# Substitutions in a nanobody against a lipoyl-binding domain-containing protein

The target was a lipoyl-binding domain-containing protein from Bacteroidota.

Target sequence: MKQFENLEILNINTSLYKTRLGKKFRNRQPYKPADPRMVLSFIPGTILDILVQPGQAVSRGDDLMILDAMKMQNQLKCKMDGKVKRIPVKKGDKVSKGTLLLEME

Starting nanobody, numbered sequentially rather than by an antibody scheme: QVQLQESGGGLVQPGGSLRLSCAASGFTVGDYLMSWVRQAPGEGREWVSAIMKGKPTAYYADSVKGRFTIARDNVKNTLYLLMDSLKSDDTAVYYCARRISGGNAGDRGYIWGQGTQVTVSS

Computed backbone of the complex, before any changes:
């Protein structure tokens, strides 16, 4: 689901009694930047293979895992240079949307 | 064609040292994250060390930290692994590895050399 902002003025959703005139709307759900250290599953699926190990250095674009989702193999790619901190899943695990698959340091 | 060729392995006693080399052709080693990976008999592949593309930053597996040093010579287009204080647990075939660009998968998303055997034995 795409996040949209209703931009009219400034801060979203709340009216204020502050001295500042012209209340701003605010997003009821503030936009959060993606944390590139947290690699989450985008859809349900099964871990077919894990291509990296805890402590291993990786660079942006490296394949990290292969996920069988919707009868298709999806290569999960690294979004940042760095070191793999931990991999809380194993080959064969069934995962749901939002499951933490790998954490970067 | 992209090729990696490891050399410098051999038989050493515990506490000994070796320097492994990986000659690269068809690409520039400084443009890629370059890695050493080893495989002991009957075991899976174990990542050992890497040096980041374009900078001297290096990483090591805990099992080799303080004993092994990875280095890159951009003039000779060669990757090195300097191994000191070798132990019997370091016995393995050692591979040089580079990531394959563009999603072409090769062997688990990396190009590997043929490997060089390191044997640590009394």
């Amino acid at each position: 689901m795409k996040q949209f902002e209703n931009l009219e003025i400034l801060n979203i959703n709340t009216s204020l009694y502050k001295t500042r005139l012209g209340k701003k709307f605010r997003n009821r759900q503030p936009y959060k930047p993606a944390d590139p250290r947290m690699v989450l599953s985008f859809i349900p699926g099964t871990i077919l293979d894990i291509l990296v190990q805890p402590g291993q250095a990786v660079s942006r674009g490296d394949d990290l895992m292969i996920l069988d989702a919707m009868k298709m193999q999806n290569q999960l790619k690294c979004k940042m240079d760095g070191k793999v901190k931990r991999i809380p899943v194993k080959k064969g695990d069934k995962v749901s949307k939002g499951t933490l698959l790998l954490e970067m340091e | 064609q992209v090729q990696l060729q490891e050399s410098g392995g051999g038989l050493v006693q515990p506490g000994g040292s070796l320097r492994l080399s990986c000659a690269a052709s068809g690409f520039t080693v400084g443009d890629y994250l370059m890695s050493w990976v080893r495989q002991a008999p009957g075991e899976g592949r174990e990542w050992v060390s890497a040096i980041m593309k374009g900078k001297p930053t290096a990483y090591y597996a805990d099992s080799v930290k303080g004993r092994f040093t990875i280095a890159r010579d951009n003039v000779k287009n060669t990757l090195y692994l300097l191994m000191d204080s070798l132990k019997s647990d370091d016995t393995a075939v050692y591979y040089c590895a580079r990531r394959i660009s563009g999603g072409n998968a090769g062997d688990r998303g990396y190009i590997w050399g043929q490997g060089t055997q390191v044997t640590v034995s009394s």

All structures and binding effects here were computed, and would need experiments to confirm them.

## Trial 1

The binder received asparagine in place of Gly30 in CDR1 and arginine in place of Met52 in CDR2, a pair computed to be unfavorable relative to the starting design. Met52 had rested against target Asp81, while Gly30 had no steady partner. The variant could not be placed reliably on the target, so its contacts offered no explanation.

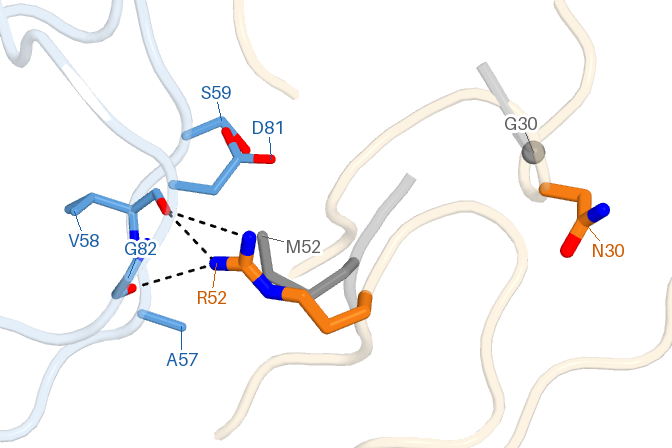
Arginine in place of Met52 and asparagine in place of Gly30, with old side chains gray, new ones orange, and target residues, including Ser59 and Asp81, blue. In every panel, a dashed line is a polar contact in that particular model; only those that persist from model to model count as bonds in the text.

## Trial 2

CDR3 took isoleucine in place of Arg108, asparagine in place of Gly109 and threonine in place of Tyr110. The result was computed to be strongly unfavorable. Arg108 had formed a salt bridge with target Asp49 and a hydrogen bond to the backbone of target Ile50, whereas Tyr110 only grazed target Gln56. Isoleucine can make neither bond, a plausible cost, although no dependable pose emerged to confirm it.

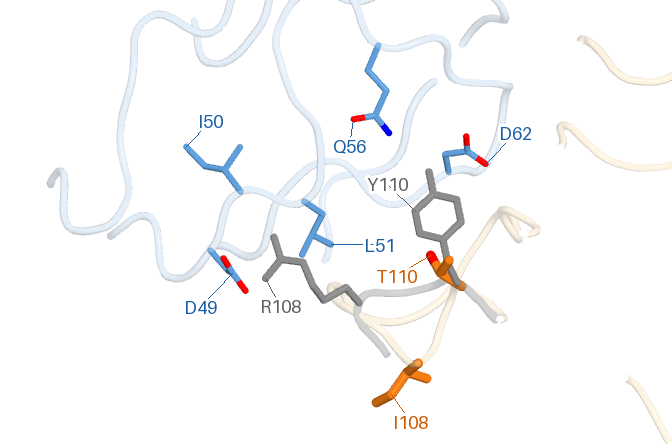
Isoleucine in place of Arg108 and threonine in place of Tyr110, overlaid on the earlier pose beside target Asp49, Ile50 and Gln56.

## Trial 3

Histidine in place of Lys55, asparagine in place of Arg99 and methionine in place of Arg108 were together computed to be highly unfavorable. The two CDR3 arginines had paired with target Asp62 and Asp49, and Lys55 had brushed target Asp81. The new pose was uncertain, but stripping positive charge from beside these carboxylates probably hurt.

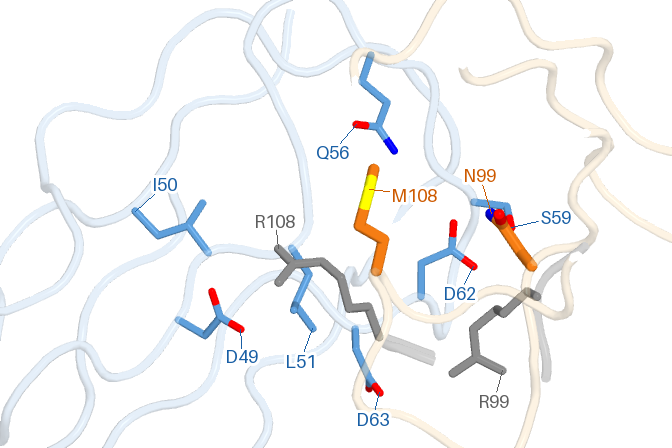
Asparagine in place of Arg99 and methionine in place of Arg108, overlaid on the earlier pose near target Asp62 and Asp49.

## Trial 4

With tyrosine in place of Leu33, histidine in place of Gly109 and phenylalanine in place of Tyr110, the design was computed to be markedly unfavorable. Leu33 in CDR1 had nestled against target Ala57, Val58 and Ser59. An aromatic ring may have been too bulky there, though the variant lacked a reliable pose and the CDR3 substitutions could also have contributed.

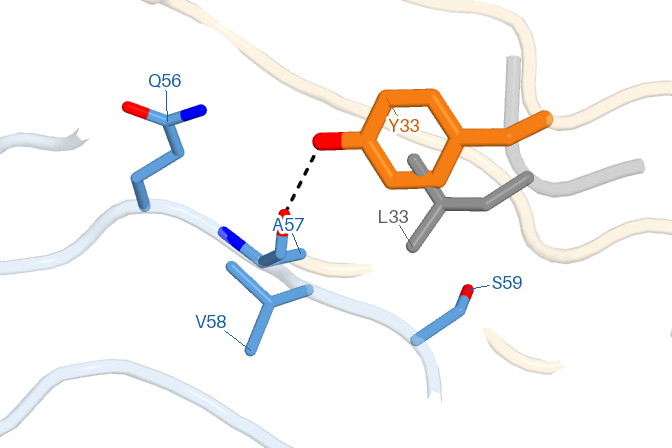
Tyrosine in place of Leu33, with target Ala57, Val58 and Ser59.

## Trial 5

Next came methionine in place of Ala50, lysine in place of Met52 and lysine in place of Tyr110, a set computed to be very unfavorable. Ala50 in CDR2 had lightly touched target Ala57, so a longer side chain might have crowded it. Met52's packing against target Asp81 was also at stake, but no trustworthy pose showed what became of it.

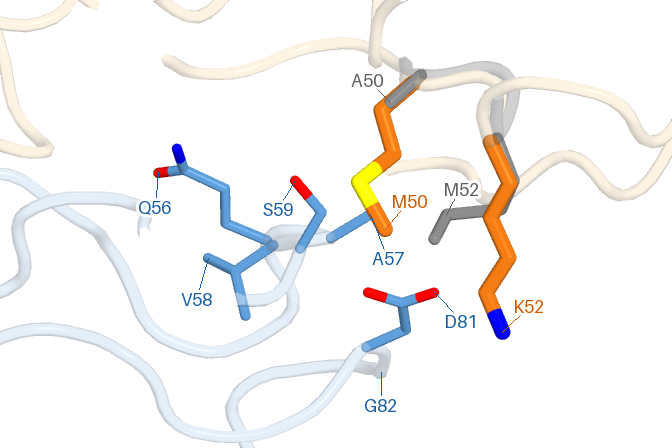
Lysine in place of Met52 and methionine in place of Ala50, overlaid on the earlier pose near target Ala57 and Asp81.

## Trial 6

Isoleucine in place of Ala50 and methionine in place of Arg99 were computed to be strongly unfavorable, leaving the starting design as the incumbent. Methionine lacks the charge that had tied Arg99 to target Asp62, and branched isoleucine needs more room beside target Ala57. Either could explain why the model found no convincing pose.

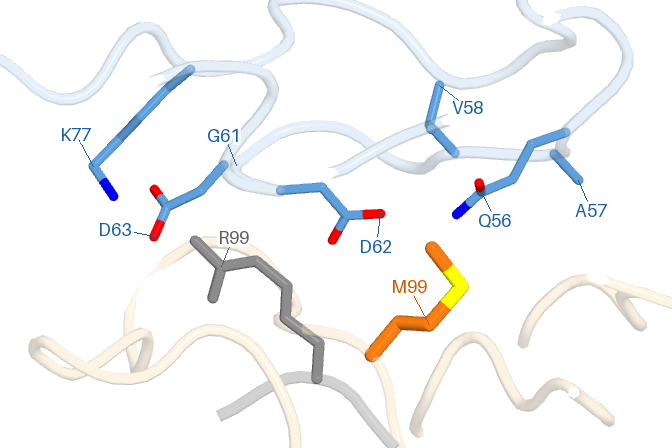
Methionine in place of Arg99, overlaid on the earlier pose near target Gly61, Asp62 and Asp63.

## Trial 7

The binder took arginine in place of Met52, aspartate in place of Pro56 and lysine in place of Arg99. This combination was computed to be strongly favorable and became the incumbent.

Where methionine had simply packed against target Asp81, Arg52 added a salt bridge to it and hydrogen bonds to target Ser59 and the backbone of target Val58 and Gly82. Arginine's charged tip can donate several hydrogen bonds at once, which suits a carboxylate flanked by backbone carbonyls. Lys99 kept the salt bridge to target Asp62, and Asp56 in CDR2 had no steady contact.

The pose also shifted. The binder's framework residues Arg45 and Trp47 formed new hydrogen bonds to target Gln53, with Trp47 giving up its backbone bond, while Leu33 drew away from target Val58 and Ser59. Arg52 offered the most visible gain, but it had also appeared in trial 1, so its value probably depended on the accompanying substitutions.

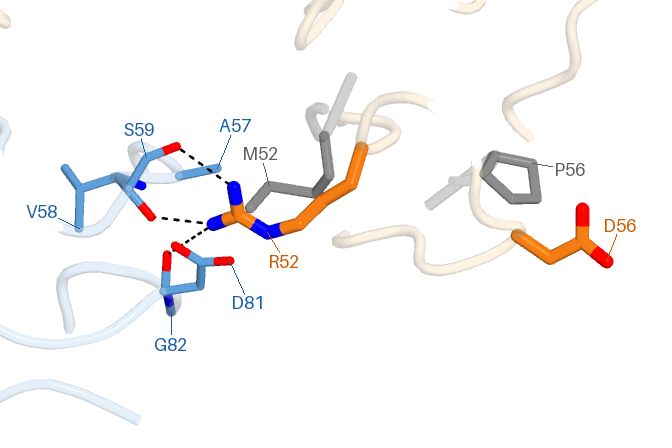
Arginine in place of Met52 and aspartate in place of Pro56, with target Val58, Ser59, Asp81 and Gly82.

## Trial 8

Methionine in place of Arg52, arginine in place of Asn104 and valine in place of Ala105 were computed to be sharply unfavorable. Met52 kept only the packing against target Asp81. In CDR3, Ala105 had leaned on target Asp62 and hydrogen-bonded through its backbone to target Gln56, but valine did neither. Position 104 remained marginal, so the losses at 52 and 105 were the likelier causes.

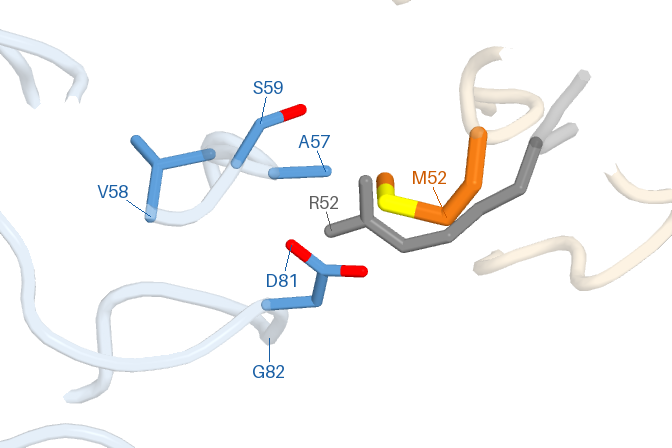
Methionine in place of Arg52, with target Val58, Ser59 and Asp81.

## Trial 9

Tyrosine in place of Arg52, isoleucine in place of Tyr59 and asparagine in place of Gly103 were computed to be roughly neutral, and the incumbent stayed. Tyr52 lost the salt bridge and the bond to target Ser59, yet still bonded to the backbone of target Val58 and Gly82. Ile59 in CDR2 retained packing against target Ala57 and Lys83, though not Gly82.

Asn103 preserved a backbone pairing with target Asp63 and added contact with target Gly61. The binder's own Asp62 gained a salt bridge to target Lys83 while nearing the like-charged target Glu105. Gains and losses may have cancelled.

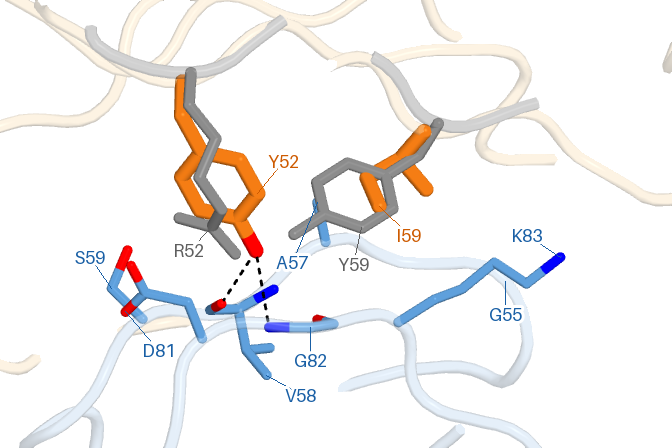
Tyrosine in place of Arg52 and isoleucine in place of Tyr59, with target Ala57, Val58, Asp81 and Lys83.

## Trial 10

Pairing methionine in place of Leu33 with leucine in place of Gly106 was computed to be unfavorable. Met33 still met target Ala57, and Leu106 in CDR3 gained packing against target Gln53. However, Gln53 lost its hydrogen bond with binder Arg45 and its packing with binder Trp47, and Arg52 let go of target Gly82. The new contact seemingly came at the expense of existing ones.

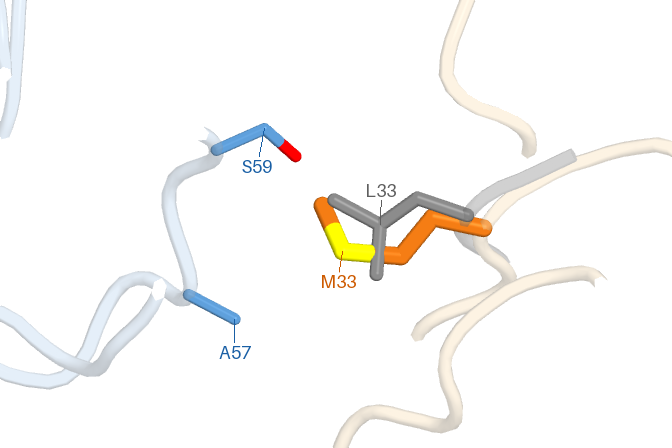
Methionine in place of Leu33, with target Ala57 and Ser59.

## Trial 11

Arginine in place of both Lys99 and Gly103 was computed to be highly unfavorable, and the pose became uncertain. Arginine at 99 had bridged to target Asp62 in the starting design, though it might have fitted the shifted pose less well. Alternatively, a long side chain at 103 may have disrupted the backbone pairing with target Asp63.

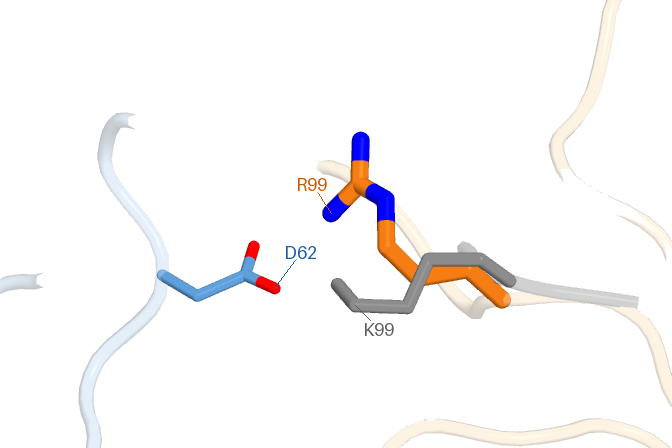
Arginine in place of Lys99, overlaid on the earlier pose beside target Asp62.

## Trial 12

This trial put phenylalanine in place of Leu33 and isoleucine in place of Tyr110, and was computed to be very unfavorable. In the incumbent, Tyr110 hydrogen-bonded to target Gln56, which isoleucine's side chain cannot do. As in trial 4, a ring at 33 may also have crowded target Ala57, but no reliable pose was available to check.

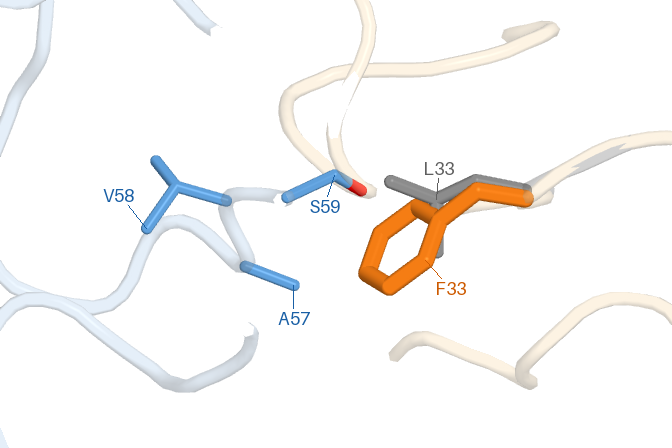
Phenylalanine in place of Leu33, overlaid on the earlier pose beside target Ala57, Val58 and Ser59.

## Trial 13

Phenylalanine in place of Tyr59 and serine in place of Lys99 were computed to be strongly unfavorable. Phenylalanine retained the ring of a residue that had lain against target Ala57, Gly82 and Lys83, whereas short, neutral serine could not replace the salt bridge to target Asp62. That made serine the likelier cause, although the pose was unresolved.

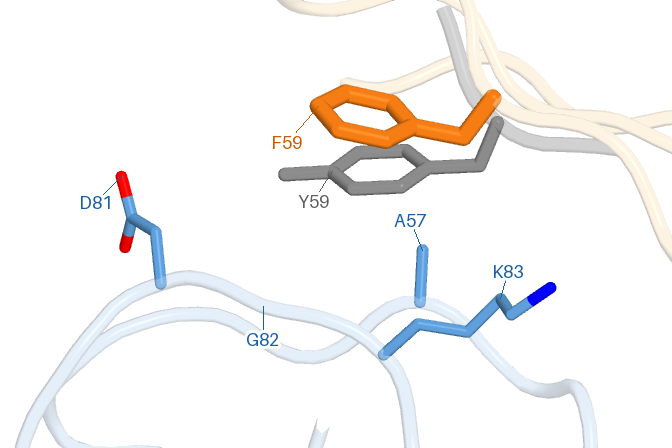
Phenylalanine in place of Tyr59, overlaid on the earlier pose near target Ala57, Gly82 and Lys83.

## Trial 14

Asparagine in place of Gly30 and lysine in place of Ile100 were computed to be favorable, and both entered the incumbent. Neither position touched the target steadily before or after, and Arg52 lost its bond to the backbone of target Gly82, so the contacts did not explain the gain. Both substitutions from trial 1 were now present, a sign that their surroundings mattered.

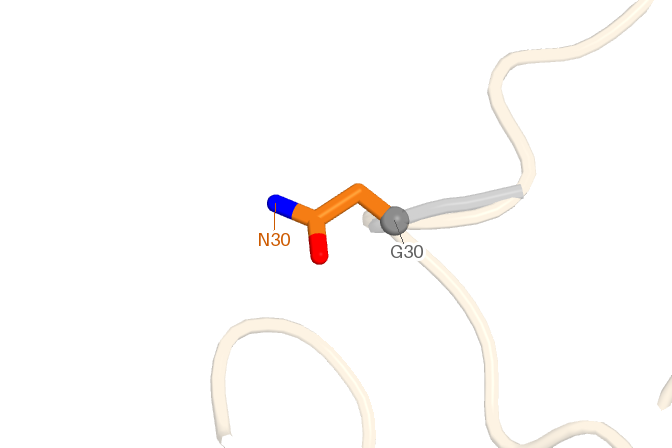
Asparagine in place of Gly30, with no target residue near enough to draw.

## Trial 15

A variant with isoleucine in place of Tyr59 and aspartate in place of both Gly103 and Tyr110 was computed to be markedly unfavorable. It had no dependable pose. Since Ile59 had been tolerated in trial 9, suspicion fell on the aspartates: one put negative charge at a position paired with target Asp63, and the other removed the tyrosine bonded to target Gln56.

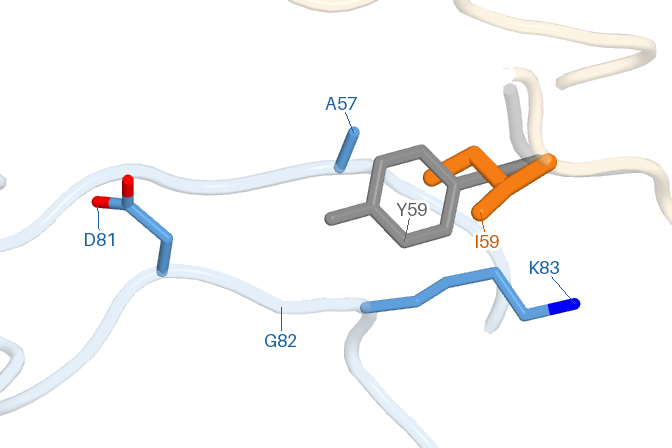
Isoleucine in place of Tyr59, overlaid on the earlier pose near target Ala57 and Lys83.

## Trial 16

Threonine in place of Ala50, glutamate in place of Tyr59 and lysine in place of Tyr110 were computed to be highly unfavorable. Flexible, charged side chains were probably poor stand-ins for Tyr59's packing surface and Tyr110's bond to target Gln56, and threonine added bulk near target Ala57. The variant's own contacts could not be determined.

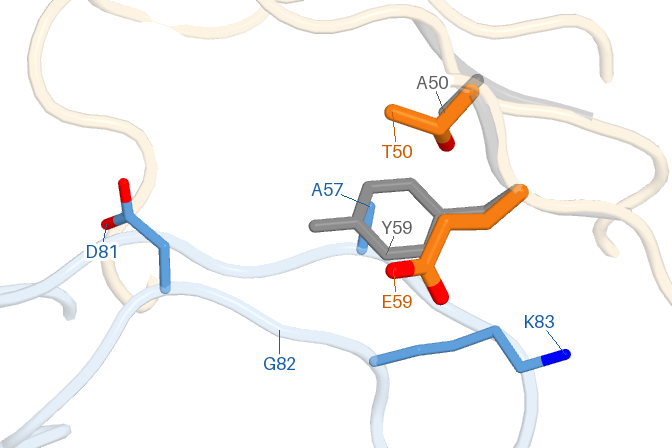
Glutamate in place of Tyr59 and threonine in place of Ala50, overlaid on the earlier pose near target Ala57 and Lys83.

## Trial 17

The binder received aspartate in place of Tyr59, tyrosine in place of Lys99 and alanine in place of Gly103. Their joint effect was computed to be strongly unfavorable, with no credible pose. Any attraction between Asp59 and target Lys83 apparently failed to offset a smaller packing surface and the missing charge opposite target Asp62.

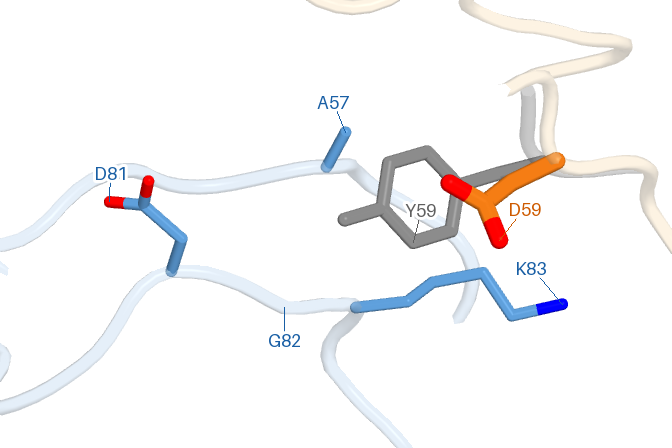
Aspartate in place of Tyr59, overlaid on the earlier pose near target Asp81 and Lys83.

## Trial 18

Threonine in place of Tyr59, asparagine in place of Lys99 and arginine in place of Gly102 were computed to be very unfavorable. Gly102 had skimmed target Asp62, but a positive charge there did not rescue a design lacking both Lys99's salt bridge and Tyr59's ring. The position of the charge may have mattered, though the pose was too uncertain to tell.

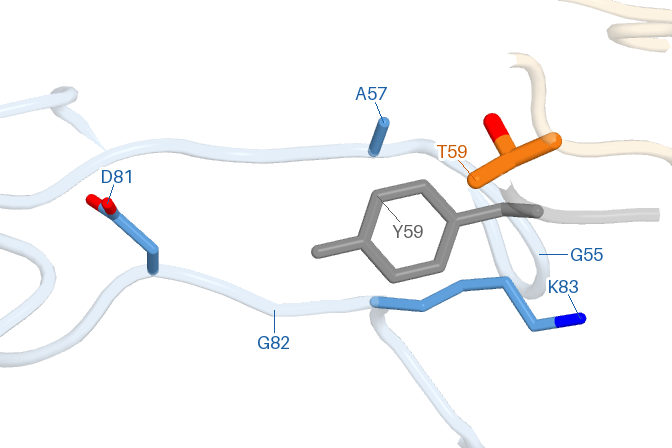
Threonine in place of Tyr59, with target Ala57, Gly82 and Lys83.

## Trial 19

Histidine in place of Arg52 and asparagine in place of Gly103 were computed to be unfavorable. His52 kept the bond to the backbone of target Val58 and the packing against target Asp81, but lost the salt bridge and the bond to target Ser59. Asn103 behaved as in trial 9, suggesting that the shorter, mostly neutral histidine carried the cost.

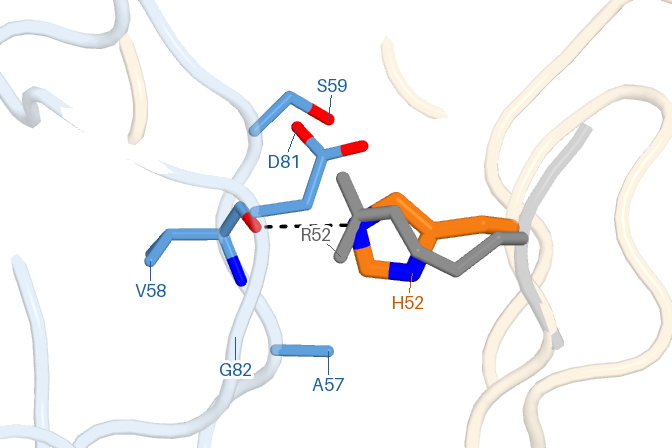
Histidine in place of Arg52, with the old binder overlaid on the new pose beside target Val58, Ser59 and Asp81.

## The final design and what the target wants

The best design came from trial 14 and carried Asn30, Arg52, Asp56, Lys99 and Lys100. It was computed to be far more favorable than the start, with moderate confidence in its modelled interface.

Final sequence: QVQLQESGGGLVQPGGSLRLSCAASGFTVNDYLMSWVRQAPGEGREWVSAIRKGKDTAYYADSVKGRFTIARDNVKNTLYLLMDSLKSDDTAVYYCARKKSGGNAGDRGYIWGQGTQVTVSS

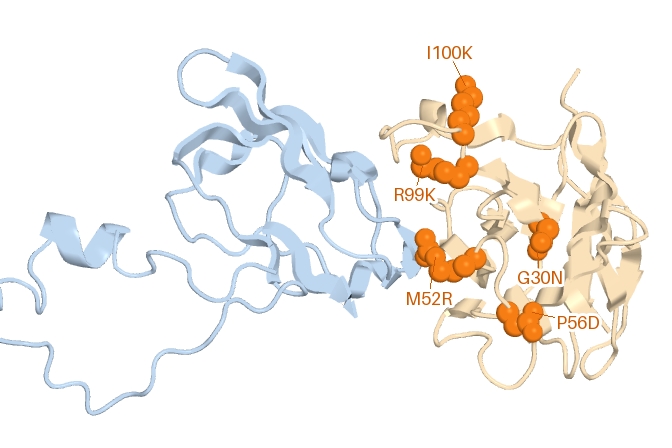
The final complex, with the target pale blue, the binder pale orange and side chains that differ from the start as orange spheres.

The predictions favored positive side chains facing the target's carboxylates: lysine at binder position 99 for target Asp62, and arginine at 52 for target Asp81, Ser59 and the nearby backbone. Tyrosine at 52 was tolerated in one combination. They also favored nonpolar packing around target Ala57 from binder Leu33 and Tyr59, with isoleucine a possible alternative at 59. Binder Trp47 held target Gln53, Tyr110 and the backbone of Ala105 bonded to target Gln56, and the backbone of Gly103 paired with target Asp63.

The predictions disfavored designs with a neutral residue at 99, a ring at 33, larger residues at 50, small polar or acidic residues at 59, a charge at 103, or a replacement for Tyr110. Because every trial combined substitutions, these preferences remained inferences from recurring patterns.